Biochemist: The target is a cyclic diguanosine monophosphate-binding protein from Anaerobiospirillum: MERRKYSRISLDLPGVLESEVQRKNYIVHVRDVSLKGAFVELANFEEDPHIFSGQRYTLVIQLQATTKIVMKMTCRHVSGKSLGLECNHVDPESISHLKRLVEMNIGRSDVLNRELNVLIKAQS

The starting binder is a nanobody: QLQLVESGGGLVQAGGSLRLSCTASGSTYIMGWFRQGPGKEREFVAVIGVRTGTTYYVDSVKGRFTISRDNAKNTLYLQMNSLKSEDTAVYYCAARPSRRVLDEYWGKGTRVTVSS

Computed backbone of the complex, before any changes:
Amino acid sequence: MERRKYSRISLDLPGVLESEVQRKNYIVHVRDVSLKGAFVELANFEEDPHIFSGQRYTLVIQLQATTKIVMKMTCRHVSGKSLGLECNHVDPESISHLKRLVEMNIGRSDVLNRELNVLIKAQS
Amino acid sequence: QLQLVESGGGLVQAGGSLRLSCTASGSTYIMGWFRQGPGKEREFVAVIGVRTGTTYYVDSVKGRFTISRDNAKNTLYLQMNSLKSEDTAVYYCAARPSRRVLDEYWGKGTRVTVSS
């Protein structure tokens, strides 16, 4: 992946990569995630996985029974079992869940808040 | 490593047909066609599993385009019928040589222009 300006956390969370065009869902391991993208690995290669760079997907990370992160993504890089995904859109509810996920994994909410403030200022 | 060479693009009137070809230099597991129209991102068109023959198409080309493959020639085809101006794009051949990895290879593209 190219240079990143945002905190990324190392994870091992299950996720689903949904393709509307191919009407297929792929089970993935989410290895890192941020507001700008994600790095995921296919859990298995059952059937013909028709995955190529440039395709659009929805990444769904189920955190609890009623809590999920939903991100609209474009696949920018593929290698081995891995996909580098660029985030095109994430709704405010999923942003809140992503912030909480990062806080739980880095243990420092003040670090996350500083990084988010830098991101907000860079976008303005 | 794997090289893909497309051919068959050109200028065609709306309602016309073209057949694109893509020859691969080595083993392939999945092959497909993508296209990039003027000012647009590259989009999926069609894909075929080399061993299974299973195909998928984007909805906008179903019934008009047919993806196929000649295994003896290691050549992928896209038969494009009932062409529309919106089909104007550079068409790219893509392939994955292995079932167990997502590594992919792309051709340089062949231009299709559909005039009204």

Where do they meet?

Structural biologist: Mainly at the target's loop from F45 to S53 and its stretch from V78 to L83, which face the nanobody's CDR loops and framework. Numbering is sequential along each chain, with no antibody scheme. Every structure and outcome here is computed, and none is measured.

Biochemist: What does the swap L102Q, in CDR3, do?

Structural biologist: Predicted binding is weaker. The leucine nestles among target L42, F45, V78, G80, K81 and L83. The variant has no reliable pose, but a polar amide probably suits this largely hydrophobic pocket poorly.

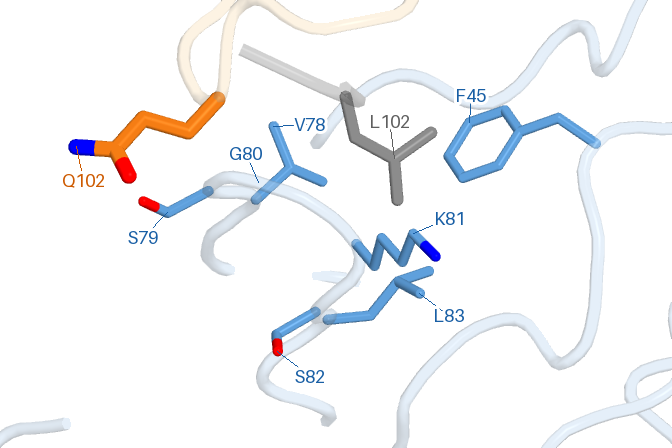
L102Q overlaid on the earlier pose near target F45, V78 and L83, with the old side chain gray, the new orange and target residues blue. The close-ups each come from a single predicted structure, whose polar contacts are dashed; the discussion ignores those that don't recur across predictions.

Biochemist: And E104D, in the same loop?

Structural biologist: The modelled interaction gets weaker. Glutamate lies against target F52 and V78 and hydrogen-bonds to S53, including its backbone. Aspartate keeps the charge but is one carbon shorter, so it may not reach, though its placement is uncertain.

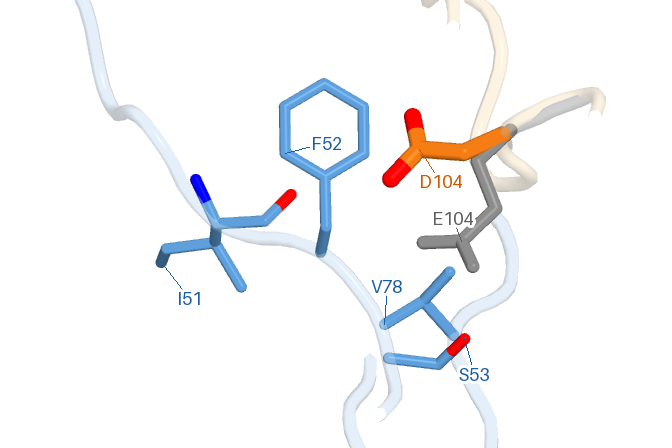
E104D overlaid on the earlier pose, beside target F52, S53 and V78.

Biochemist: What about R100G, also in CDR3?

Structural biologist: Predicted binding is stronger, making this the best design so far. Both residues merely graze target F45 and K81, so local contacts don't explain it. Elsewhere, binder Y29 gains packing against target D48 and binder R96 against target F52, while binder K62 approaches the like-charged target R23.

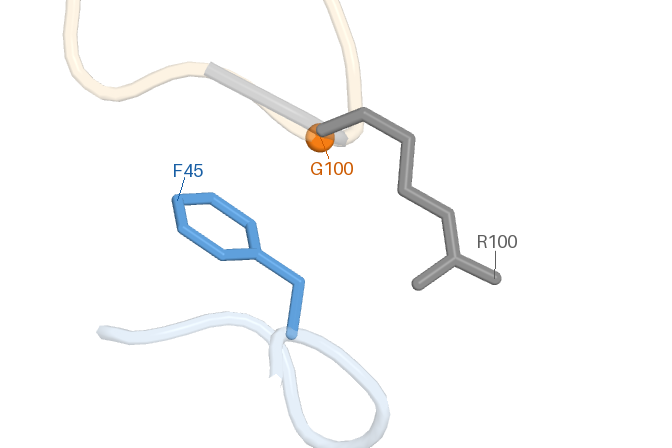
R100G beside target F45.

Biochemist: From there, V47N with R96V?

Structural biologist: The modelled interaction gets much weaker, with no dependable pose. Binder V47, just before CDR2, rested on target H50. Binder R96, in CDR3, touched target F52 and hydrogen-bonded to the backbone of P49 and I51. Valine's side chain cannot make those bonds, and asparagine is more polar than the valine it replaces, so either swap could be responsible.

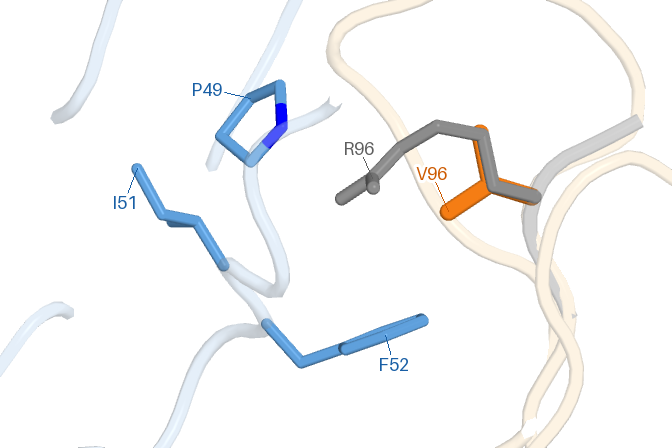
R96V overlaid on the earlier pose, near target P49, I51 and F52.

Biochemist: How does G100R with V101G fare?

Structural biologist: This pair weakens predicted binding. It restores the arginine and removes the valine side chain that lay against target G80. The variant cannot be placed with confidence, and this step doesn't separate the two effects.

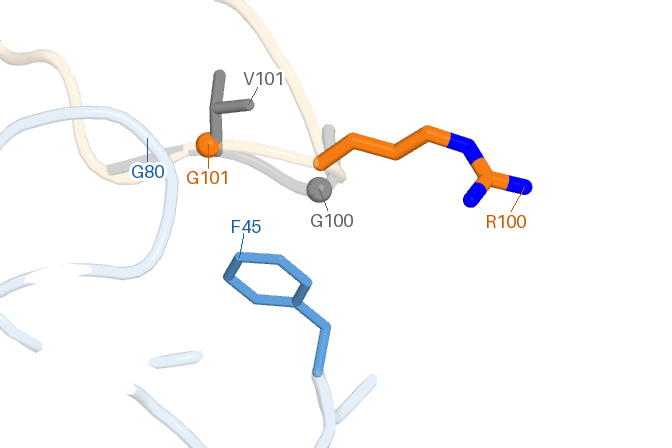
V101G and G100R near target F45 and G80.

Biochemist: And Y29N, in CDR1, with V101S?

Structural biologist: The modelled interaction gets stronger, and both swaps carry forward. Tyrosine packed against target D48 and hydrogen-bonded to it, whereas asparagine only brushes it here. Serine trades valine's packing on target G80 for glancing contact with F45 and G80. These lighter contacts don't explain the gain, and neither swap can be credited alone.

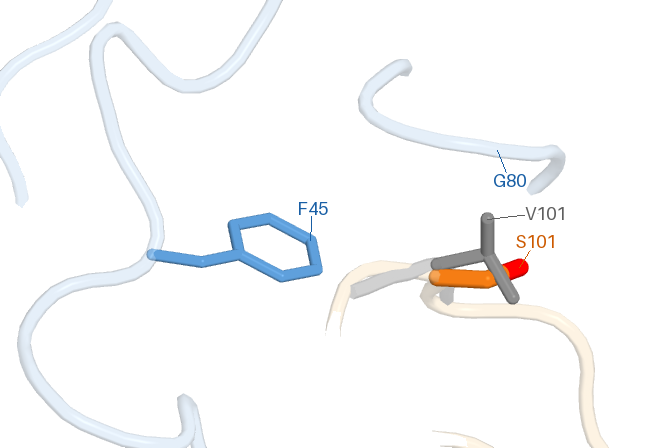
V101S beside target F45 and G80.

Biochemist: What happens with R96K?

Structural biologist: Predicted binding is stronger, so lysine stays. Arginine hydrogen-bonded to the backbone of target P49 and I51 and leaned on P49. Lysine keeps the I51 bond and leans on F52. Its slimmer tip may fit better while still donating to a backbone carbonyl.

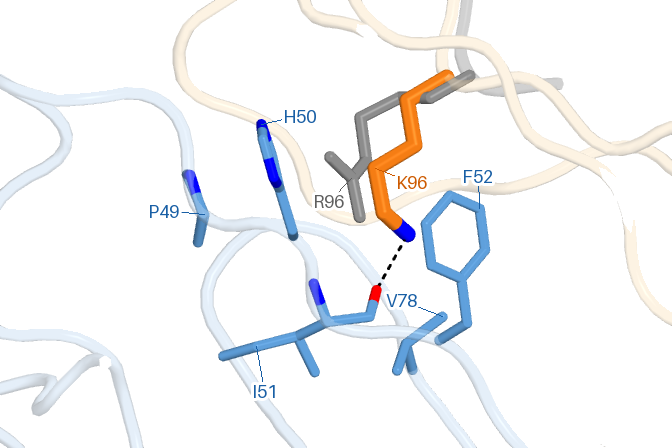
R96K among target P49, I51 and F52.

Biochemist: And G100R by itself now?

Structural biologist: Predicted binding is essentially unchanged, and glycine remains. Both residues only skim target F45. Other contacts shift both ways: binder E41 gains a salt bridge to target R76, while binder N29 loses a hydrogen bond it had formed with target D48. Glycine's earlier advantage seems to depend on the surrounding sequence.

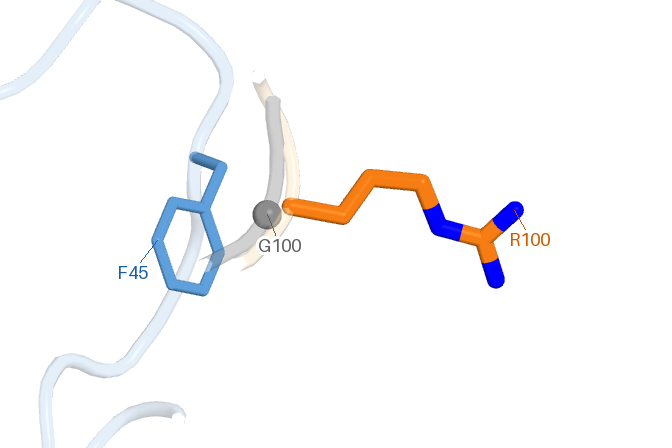
G100R beside target F45.

Biochemist: What about G100F with L102F?

Structural biologist: The modelled interaction becomes far weaker, and no trustworthy pose emerges. Glycine hardly met the target, whereas leucine filled the hydrophobic pocket. Phenylalanine is hydrophobic too, but its rigid ring may be too bulky there. The ring at binder position 100 could also contribute.

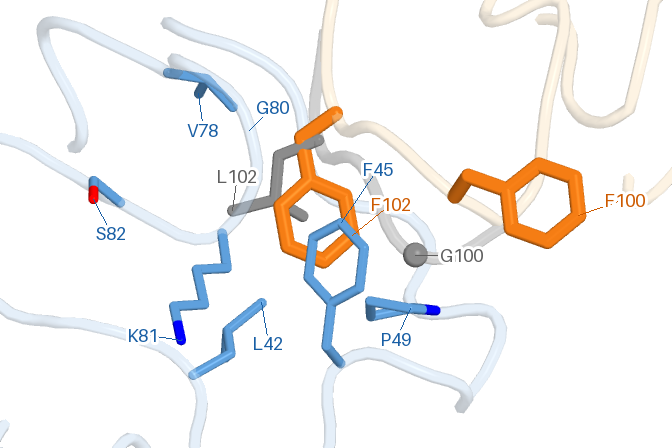
L102F and G100F near target L42, F45 and V78.

Biochemist: And A94G, at the base of CDR3?

Structural biologist: The modelled interaction holds about steady, so alanine is kept. Its methyl group touches target F52, which glycine scarcely reaches. That small contact apparently adds little.

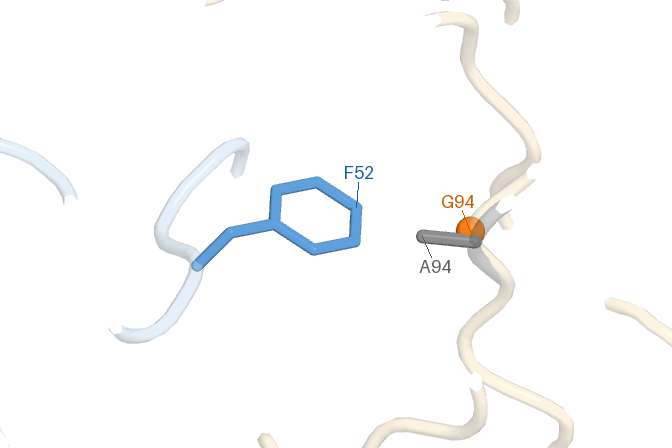
A94G beside target F52.

Biochemist: What does T54S do in CDR2?

Structural biologist: It leaves predicted binding about the same. Neither residue consistently touches the target, so the lost methyl probably has no role at the interface. Threonine stays.

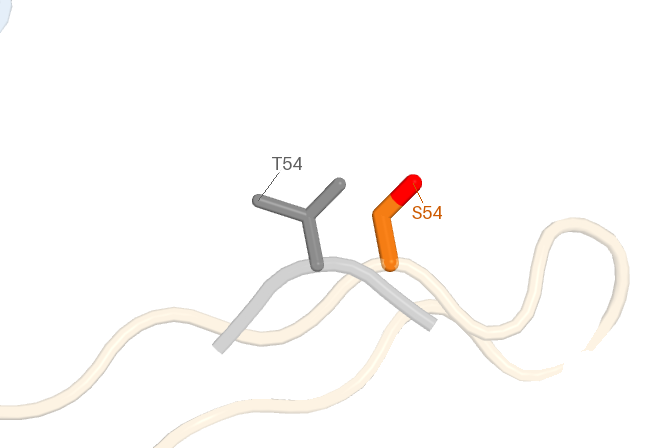
T54S, with no target residue close enough to draw.

Biochemist: And G49M, also in CDR2?

Structural biologist: Predicted binding is stronger, and methionine joins the best design so far. Glycine made no lasting contact, while methionine reaches target E47 and P49, plausibly covering unused surface with its flexible, nonpolar chain. Binder I30 and V47 also settle against P49, with I30 leaving target D48 and H50. Binder N29 moves its hydrogen bond from target D48 to E47.

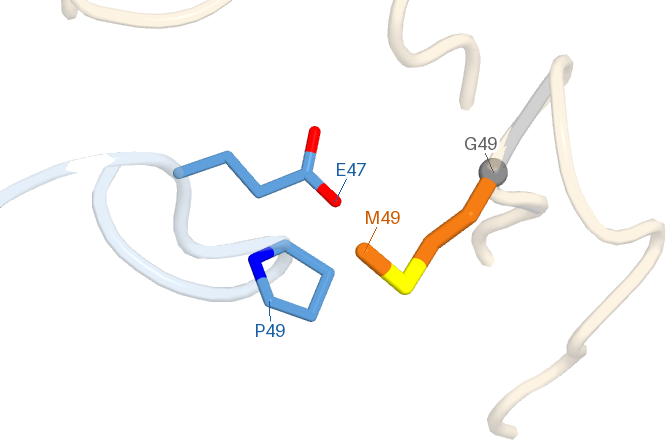
G49M near target E47 and P49, with the old binder overlaid on the new pose.

Biochemist: What does K96R do in that design?

Structural biologist: The modelled interaction gets weaker. Arginine keeps the bond to target I51 and adds one to the D48 backbone, but loses lysine's packing on F52, although binder I30 now touches that ring. Lysine is favored in both directions, suggesting that fit matters more here than extra hydrogen bonding.

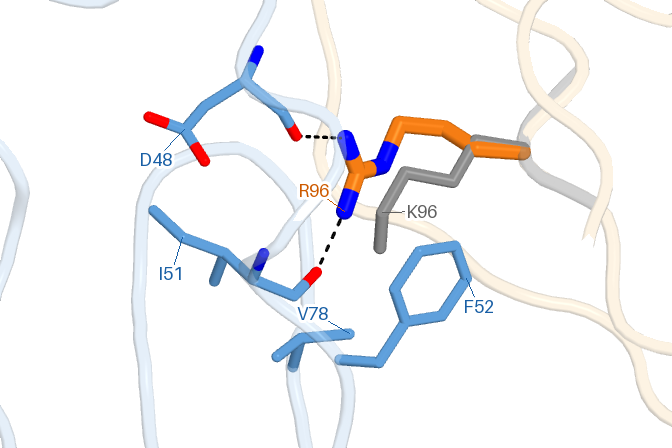
K96R among target D48, I51 and F52.

Biochemist: How about G100M with L102N?

Structural biologist: Predicted binding is much weaker. Binder G100 had by now formed a backbone hydrogen bond with target E46, which methionine loses. Asparagine retains contact with target F45, I51 and V78 and adds a hydrogen bond to G80, but gives up L42, K81 and L83. A poorly filled pocket is a plausible cause, though the swaps aren't separated.

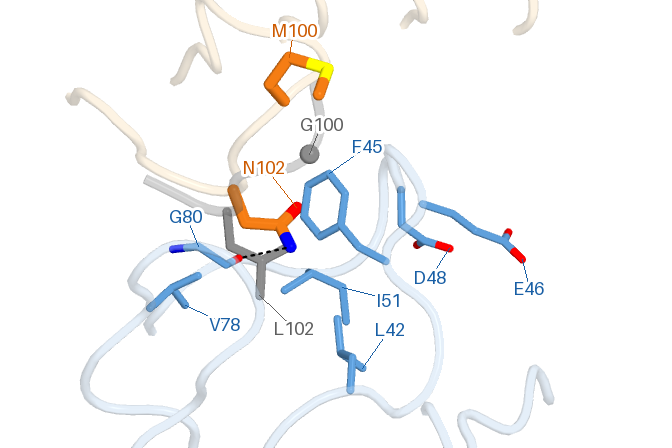
L102N and G100M near target F45, E46, V78 and G80.

Biochemist: And L102K alone?

Structural biologist: That greatly weakens the modelled interaction. Leucine's seat in the pocket gives way to an uncertain pose, probably because burying lysine's charge among nonpolar side chains is costly.

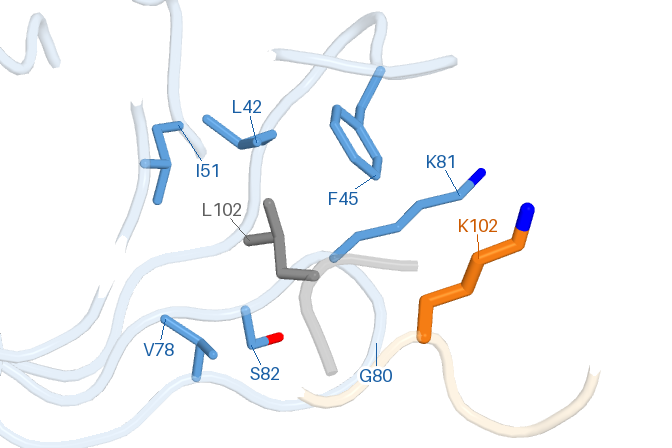
L102K overlaid on the earlier pose, among target L42, F45, I51 and V78.

Biochemist: What about E104R?

Structural biologist: Predicted binding is far weaker, with no convincing pose. Arginine is longer, reverses the charge and donates hydrogen bonds where glutamate accepts them. It presumably cannot reproduce the bonds to target S53 while fitting against F52 and V78.

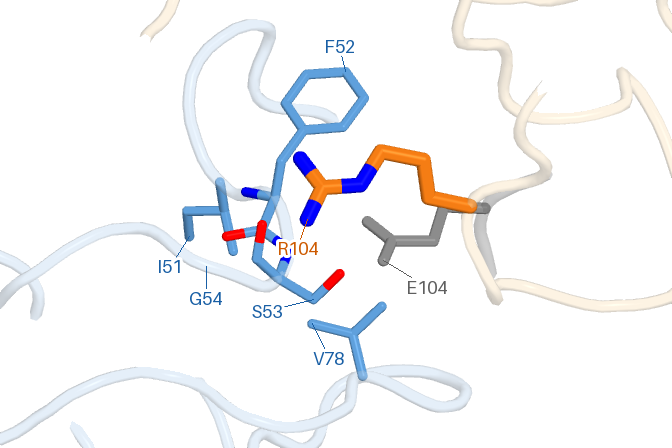
E104R overlaid on the earlier pose, beside target F52, S53 and V78.

Biochemist: Which design comes out best overall?

Structural biologist: The one carrying Y29N, G49M, R96K, R100G and V101S, with a confidently modelled interface and far stronger predicted binding than the start: QLQLVESGGGLVQAGGSLRLSCTASGSTNIMGWFRQGPGKEREFVAVIMVRTGTTYYVDSVKGRFTISRDNAKNTLYLQMNSLKSEDTAVYYCAAKPSRGSLDEYWGKGTRVTVSS

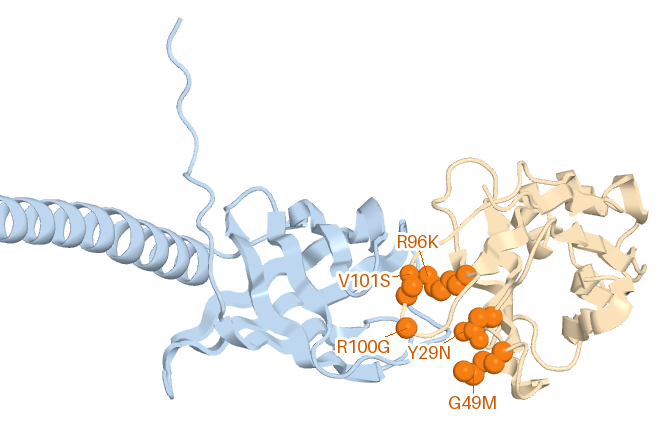
The whole final complex, with the target pale blue, the binder pale orange and side chains that differ from the start as orange spheres.

Biochemist: So what does this target want from a binder?

Structural biologist: The predictions favor a CDR3 anchored by leucine at 102, in the pocket around target F45 and V78, and glutamate at 104, reaching target S53. They prefer lysine at binder 96, bonding to the target I51 backbone and joining binder F34 and W106 around target F52. Methionine at binder 49 adds packing on target E47 and P49, and binder R51 and R99 form salt bridges with that same E47.

Glycine at binder 100 helps in one setting, while N29 and S101 are supported only as a pair. The predictions argue against polar or charged residues at 102, and less certainly an aromatic ring there, as well as shortening or reversing the charge of the side chain at 104.